# Reviewing a minibinder against 2-keto-4-pentenoate hydratase

The target is 2-keto-4-pentenoate hydratase from the Rhizobium/Agrobacterium group.

Target sequence: MTTIDNSSLAGALFDAMSNGKALDRNTVAPLDVEAAYKVQAEVFQRSGRPLEGLKLSKRADGTYSAPLFSVIRDDRYKYVDGIVLEVELAFTLQSDLPSRGEPWTRQEVVAAIGTVSIGAEFVRSRYEGGAGGIFALGLADSLSNISYAVGPELSRAILEDPAFDSPLKVLGNGATLYDAPSNHQDIDPVAGVIAYANSTPSPLGFLRKGQVVTTGTLCGAVKIAEPARLEILLDGKTFIIEVA

Starting binder: MEEISDEEFQYFFRLMRHMLRRLKKKAAQGNKKAKEILDKLEELLYDLMDAEIDSLFNPGKGHYGDHFKDFEDLLEEYLDFMDITEEELEEFLQ

Backbone model:
Amino acid sequence: MTTIDNSSLAGALFDAMSNGKALDRNTVAPLDVEAAYKVQAEVFQRSGRPLEGLKLSKRADGTYSAPLFSVIRDDRYKYVDGIVLEVELAFTLQSDLPSRGEPWTRQEVVAAIGTVSIGAEFVRSRYEGGAGGIFALGLADSLSNISYAVGPELSRAILEDPAFDSPLKVLGNGATLYDAPSNHQDIDPVAGVIAYANSTPSPLGFLRKGQVVTTGTLCGAVKIAEPARLEILLDGKTFIIEVA
Amino acid sequence: MEEISDEEFQYFFRLMRHMLRRLKKKAAQGNKKAKEILDKLEELLYDLMDAEIDSLFNPGKGHYGDHFKDFEDLLEEYLDFMDITEEELEEFLQ
Repeated sequence: MTTIDNSSLAGALFDAMSNGKALDRNTVAPLDVEAAYKVQAEVFQRSGRPLEGLKLSKRADGTYSAPLFSVIRDDRYKYVDGIVLEVELAFTLQSDLPSRGEPWTRQEVVAAIGTVSIGAEFVRSRYEGGAGGIFALGLADSLSNISYAVGPELSRAILEDPAFDSPLKVLGNGATLYDAPSNHQDIDPVAGVIAYANSTPSPLGFLRKGQVVTTGTLCGAVKIAEPARLEILLDGKTFIIEVA
Repeated sequence: MEEISDEEFQYFFRLMRHMLRRLKKKAAQGNKKAKEILDKLEELLYDLMDAEIDSLFNPGKGHYGDHFKDFEDLLEEYLDFMDITEEELEEFLQ
């Protein structure tokens, strides 16, 4: 028997976010994507934060989004037990990408991106044991994002390569946590931006100038098991983050 | 198949991404079989990433085995489709 209906889920997730006590996903009534988006939007509204950025997820059946709860430009992040690092490309927009009567081309989307930076996304589910493979639960939980650190600027040449990869290394306290080429799930890290710009926007709306947009990990999921000085080496740049 | 190490997961992650790149090229050329395998592999990759996060929150409660069985079946389908051996595929990852 479930005890949390869809209209109550946003309050429960916001409480979990605020008090750090994860929610039992088995108490949540089934929800669809539309309901998940309503929950996600309400949780974000309760946070009182401005919409500084979006996490985009291009899947086989559509393109999805979540708000980034905390975009930081400091090189410090507070350690939380159970966090996971995802290294990404951070696209900071220099113009809007509103819905319009014809598709945005890749070239036009690239023109709307002002800078590309190393991004470090920190994630931790607000469900005990995660979303259990139930996509709508994860979507309601803003795809587990906690915070997003924007690091050093990378070359814009990255945007011109729809098959971008580059050596990527992550060190934690000097130990290798990842050492392989970057490998974006869409191959083209811009693909999610194009797909979102050309779809019906989520309740978060169209992509706007100044927002940080990210489209997924280059390295899968990297467990951060203890406080660490992280070193992220990508495309000739180094991003150092103190997770303490 | 039971739990796998982080190193094994990263290897399979790289392997699946290599396969995706090859399949996307063929699907873009109109190959329907490539599109079929691609759709299955994309969905499986998303499920595996979700399971990886779950396993980090609850060690030993993840369900990697279910997803890796599905991956092994799909890998066989991929190898047949590409007319290559598993050894040849591993060489591409070197």

Every structure and outcome here is computed by a prediction model, not measured.

## Helix 2 and neighbouring positions

Round 1 makes Y46I and F57L, and the binder is predicted to engage the target less tightly than the starting design. Originally, binder Y46 hydrogen-bonds to the backbone of target K58 and lies against R59 and Q185, while binder F57 covers target G82, R124 and S125. Both rings are lost, but the variant has no reliable placement, and neither mutation can be blamed alone.

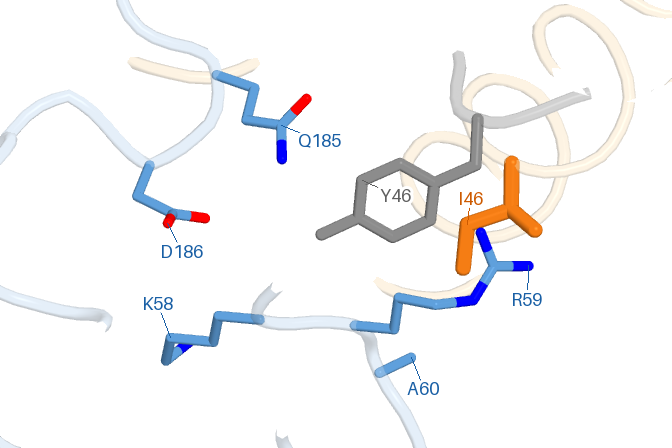
Y46I overlaid on the earlier pose near target K58, R59 and Q185, with the old side chain gray, the new one orange and target residues blue. The close-ups each come from a single predicted structure, whose polar contacts are dashed; only those that persist from model to model count as bonds in the text.

In round 2, E43D, M49A, E52R and L56Q appear to compromise predicted binding. In the starting design, binder E43 forms a salt bridge with target R59, and binder L56 meets target V84 and K223; the other two positions only graze the surface. A shorter acid and lost hydrophobic bulk may contribute, though the new contacts are uncertain.

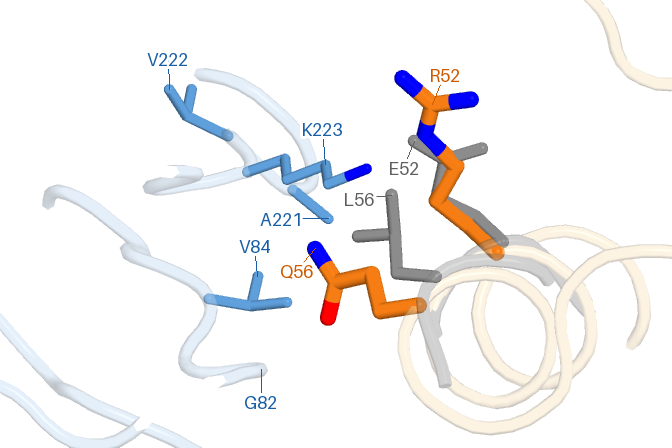
L56Q and E52R overlaid on the earlier pose near target V84, A221 and K223.

Round 3 evaluates L20N, L45T, D50Y and L56Y. This binder is modelled as binding more weakly than the start and has no dependable pose. Binder L45 and, lightly, L20 had touched target Q185, so making both polar may cost useful packing. Binder D50 had no stable partner to lose.

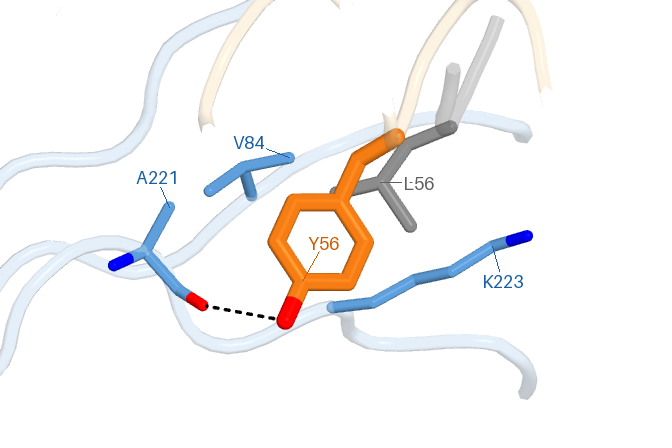
L56Y beside target V84, A221 and K223.

The takeaway for round 4, with Q10M, L45A, Y46L and I53T, is that predicted binding deteriorates. Binder Q10 and I53 had only marginal contacts, whereas L45 and Y46 both rested on target Q185. Shrinking that pair is a plausible cause, but the model cannot place the variant well enough to check.

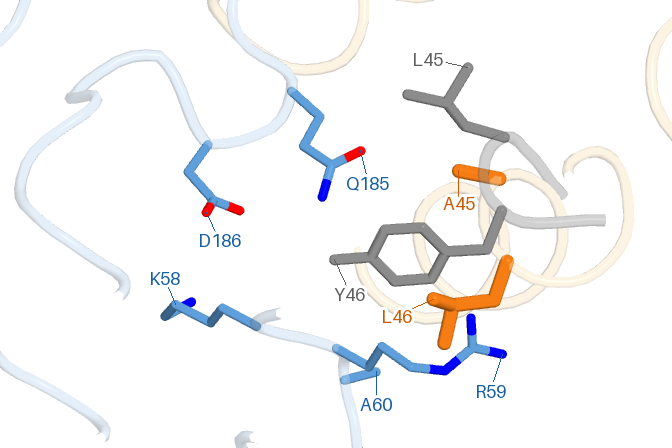
Y46L and L45A overlaid on the earlier pose near target K58, R59 and Q185.

Carrying F13V, K24R, E52L and F57L in round 5, the binder is expected to attach less firmly. The mutations remove the rings facing target G220 and G82 and replace the lysine bonded to the backbone of target Q185 and D186. No trustworthy pose shows which change matters, and the starting design remains the current lead.

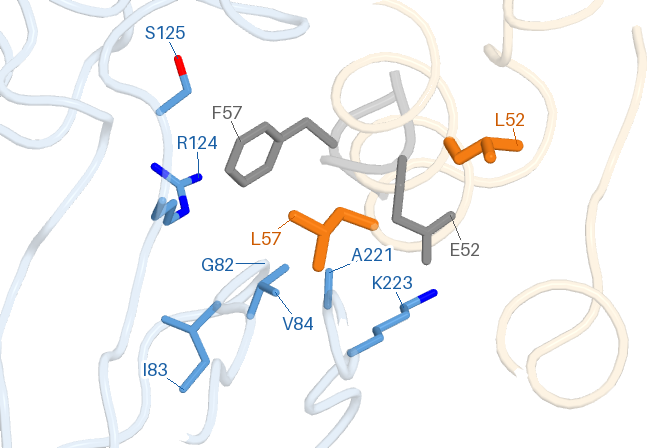
F57L and E52L overlaid on the earlier pose near target G82, R124 and A221.

## The surface around target A221 and E86

The round 6 binder, bearing D50E, E52Q, L56Y and F57L, is predicted to engage the target more tightly than the current lead. Where binder E52 only brushed target A221, Q52 hydrogen-bonds to its backbone; an amide can donate a hydrogen bond, which a carboxylate cannot. Binder Y56 lies against target A221 and K223, binder L57 meets target G82 and G129, and binder E50 just reaches target G133.

Better engagement of target A221 may explain the gain, though no mutation is isolated. L56Y and F57L also appeared in losing combinations, so a failed set does not condemn each member. All four mutations are carried forward.

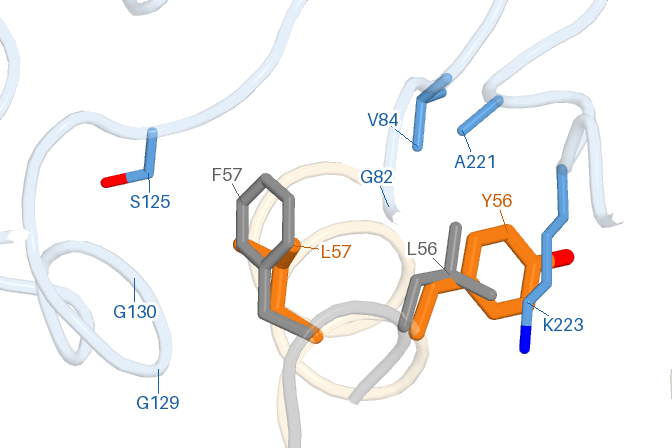
F57L and L56Y among target G82, G129, A221 and K223.

In round 7, Y46F and I53R appear to boost predicted binding greatly. Binder I53 simply rested on target A221, while R53 keeps that contact and adds a salt bridge to target E86. Binder Y46, by now touching only target R59, loses its hydroxyl and also meets target F135. A long cation reaching an acid and a nonpolar ring meeting another could both contribute. Both mutations join the current lead.

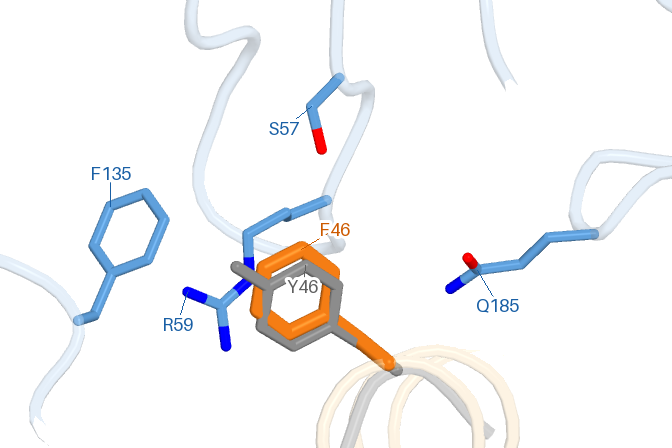
Y46F beside target R59, F135 and Q185.

## Contacts along both helices

Round 8 evaluates R17D and E43Y. This binder is computed to bind far more weakly than the current lead. Binder R17 had a salt bridge to target D165 and hydrogen bonds to target F164, S182 and N183. Aspartate merely touches N183 and puts a negative charge where a positive one paired. Binder Y43 lies against target A60 and D61 without the old salt bridge to target R59. Losing both charge pairs may explain the drop.

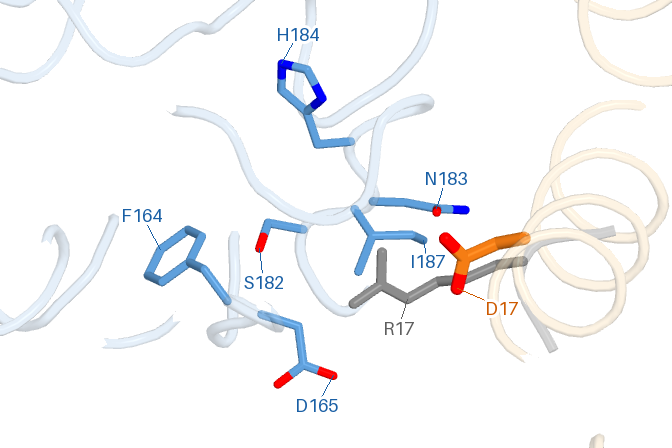
R17D near target F164, D165, S182 and N183.

For round 9, with F46E, M49H, Y56W and L57W, the takeaway is that predicted binding deteriorates sharply. An acid replaces the ring against target R59 and F135, histidine replaces the methionine on target T217, and two tryptophans enter the region by target V84 and G82. Lost packing and crowding are both plausible, but no clear pose distinguishes them.

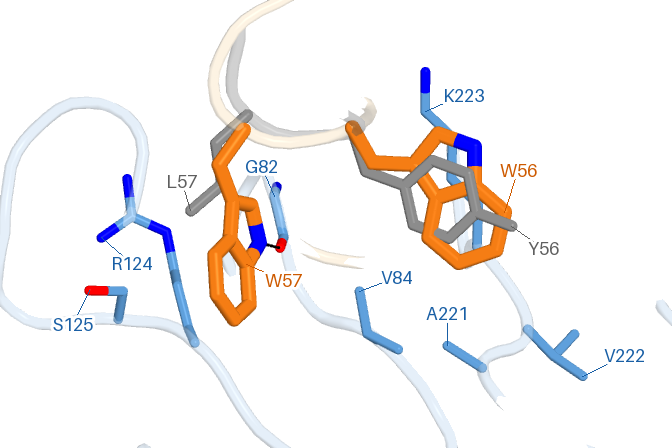
L57W and Y56W near target G82, V84, R124 and K223.

With L20D and R53T in round 10, the binder is expected to attach far less firmly, and its placement becomes uncertain. Threonine cannot reproduce binder R53's salt bridge to target E86, and aspartate is a poor substitute for the leucine against hydrophobic target I187. Either loss could be costly.

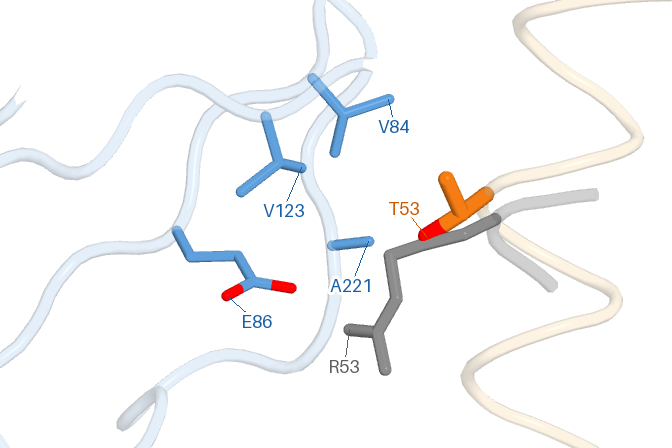
R53T near target E86, V123 and A221.

Bearing F13N, R17K, D54Q and N58Y, the round 11 binder is predicted to engage far less tightly than the current lead. Binder F13 had rested on target N183 and G220, and binder D54 had hydrogen-bonded to the backbone of target G132, while binder N58 hardly participated. Lysine keeps the charge at binder position 17 but offers fewer hydrogen-bond donors. Without a reliable pose, the cause stays open.

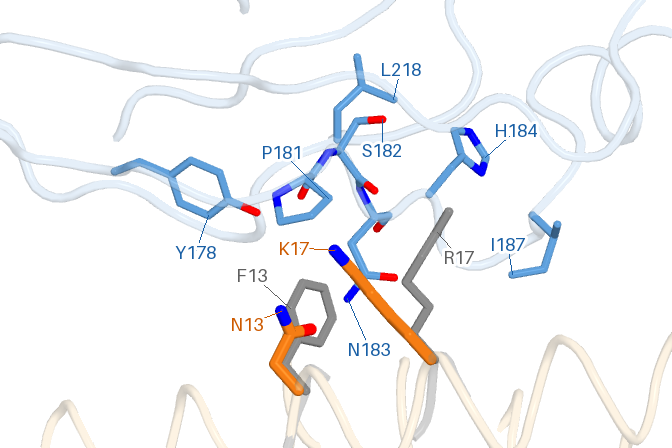
R17K and F13N overlaid on the earlier pose near target Y178, S182 and N183.

## The patches around target R59 and N183

In round 12, K24Q and E43F appear roughly neutral for predicted binding. Binder F43 gives up the salt bridge to target R59 but lies along R59, A60 and D61, and it removes an acid from beside target D61. Binder Q24 loses the hydrogen bond to target D186's backbone, while binder E42 gains a salt bridge to target K58. These changes may cancel, and neither mutation is kept.

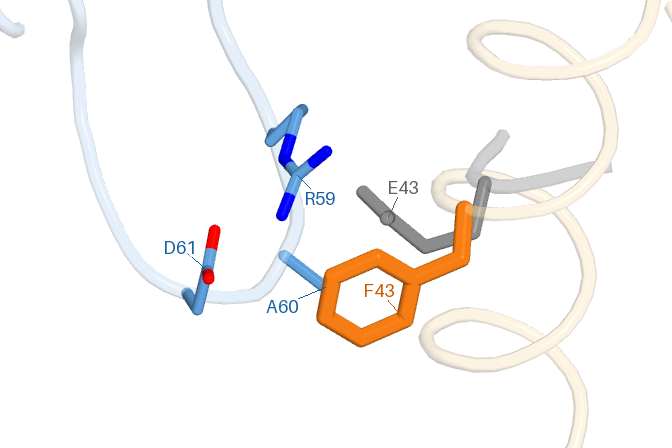
E43F beside target R59, A60 and D61.

Round 13 evaluates R17Y, R21H, E43A and F46Y. This binder is modelled as binding more weakly than the current lead. Binder Y17 touches target N183 and I187 without arginine's polar bonds, binder A43 has no lasting contact, and binder Y46 misses target F135. Binder H21 rests on target I187 as arginine did, which suggests that the cost lies among the other three.

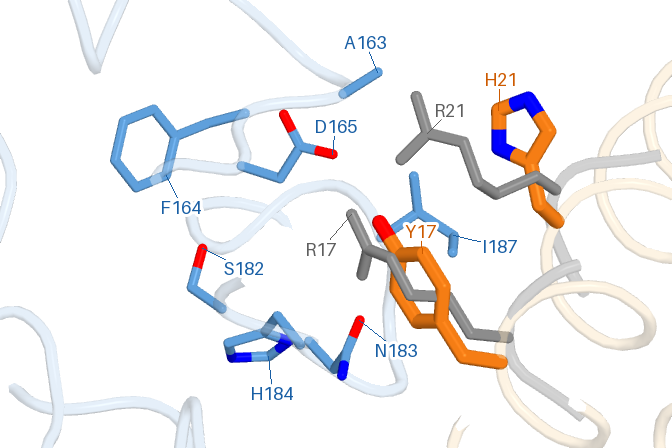
R17Y and R21H near target D165, N183 and I187.

The takeaway for R17H and D39E in round 14 is that predicted binding holds about steady, and the current lead stays. Binder E39 touches target A60 just as aspartate did. Binder H17 loses the salt bridge to target D165 and the backbone bonds, yet still hydrogen-bonds to target N183. That bond, missing with aspartate and tyrosine, may matter more than the charge, although accompanying mutations cloud each comparison.

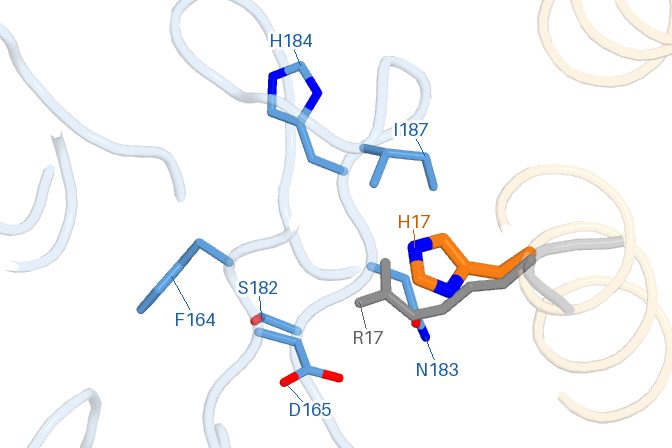
R17H near target D165, S182 and N183.

## The target loops at G132, A221 and I187

Carrying D39N and D54Y in round 15, the binder is expected to attach far less firmly. Binder D39 had touched target A60, and binder D54 had nestled against target G130 while bonding to the G132 backbone. A small carboxylate suits the exposed backbone of a glycine-rich loop, where tyrosine may not fit. The variant has no settled pose, however, and D39N could contribute.

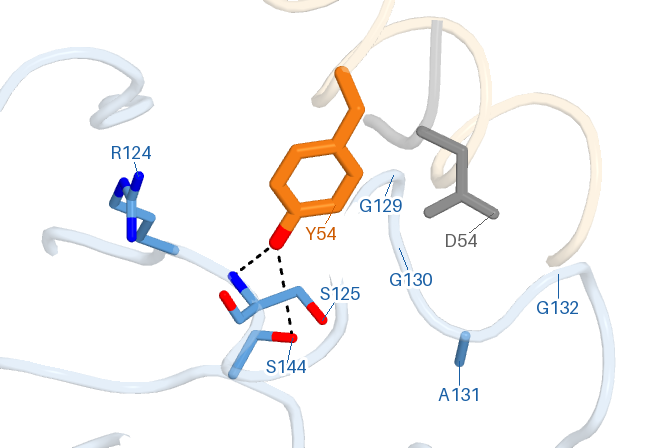
D54Y beside target G129, G130, A131 and G132.

The round 16 binder, bearing K24F and Y56D, is predicted to engage far less tightly than the current lead and cannot be placed reliably. Binder Y56 had spanned target V84, A221 and K223 and hydrogen-bonded to the A221 backbone, a reach aspartate probably cannot match. K24F also removes the amine that bonded to target D186, though losing that bond was tolerated in round 12.

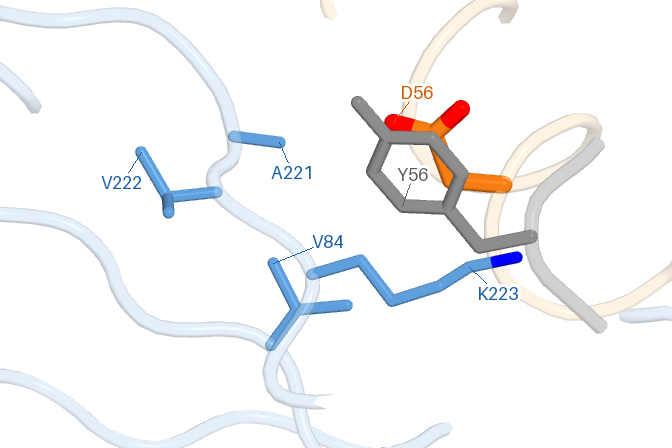
Y56D near target V84, A221 and K223.

In round 17, R17Y, L20I, E42R and Y56D appear to compromise predicted binding severely. The first three alter the binder's face toward target D165, I187 and Q185, respectively, and the new contacts are unresolved. Y56D again accompanies a large loss, which supports a role for the tyrosine without proving it.

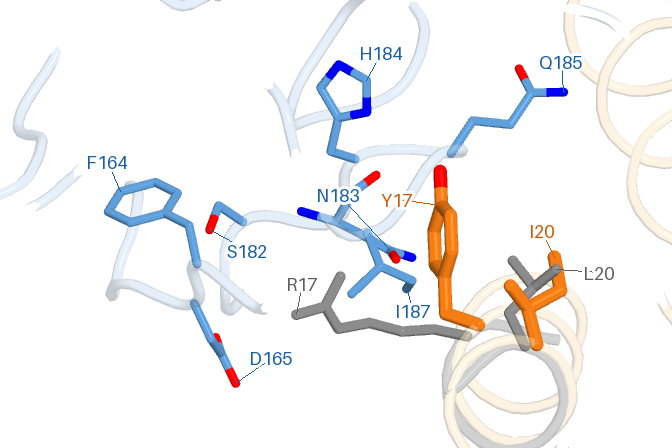
R17Y and L20I overlaid on the earlier pose near target D165, N183 and I187.

Round 18 evaluates R21L and K24L. This binder is predicted to bind more strongly than the current lead. Both charged side chains had leaned on target I187, and the leucines keep that contact with chemistry that probably suits isoleucine better. The hydrogen bond to target D186 disappears, but binder E42 gains a salt bridge to target K58. Binder R17 also reaches target I187 and trades a backbone bond at target S182 for one at A163. Both mutations are kept.

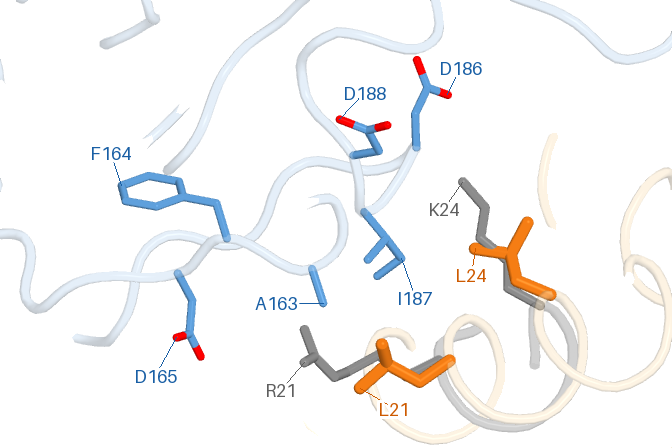
R21L and K24L near target D165, D186 and I187.

## The whole interface

The best design is the round 18 binder, which carries R21L, K24L, Y46F, D50E, E52Q, I53R, L56Y and F57L. Its interface is modelled with confidence, and its predicted binding is far stronger than that of the start.

Final binder: MEEISDEEFQYFFRLMRHMLLRLLKKAAQGNKKAKEILDKLEELLFDLMEAQRDSYLNPGKGHYGDHFKDFEDLLEEYLDFMDITEEELEEFLQ

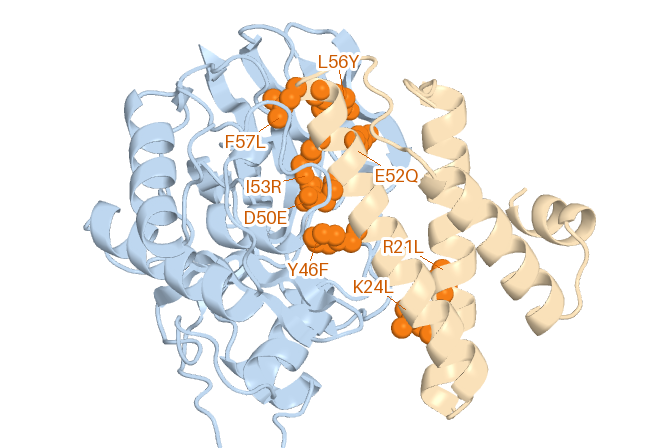
The final complex, with the target pale blue, the binder pale orange and side chains that differ from the start as orange spheres.

Every round changes several residues, so preferences at single positions are inferences. On binder helix 2, the predictions favor arginine at 53 to pair with target E86, and phenylalanine at 46 against target R59 and F135. They favor a neutral amide at 52 and tyrosine at 56 for target A221's backbone, leucine at 57 by target G82, and a small acid at 54 for the glycine-rich loop. Binder position 43 seems to accept either glutamate or phenylalanine against target R59.

On binder helix 1, the predictions favor leucines at 20, 21 and 24 around target I187, phenylalanine at 13 by target Y178 and N183, and a hydrogen-bonding partner for N183 at 17, either arginine or possibly histidine. They disfavor combinations that put acids at binder positions 17, 20, 46 or 56, shorten 13, 45 or 53, enlarge 54, or place tryptophans at both 56 and 57.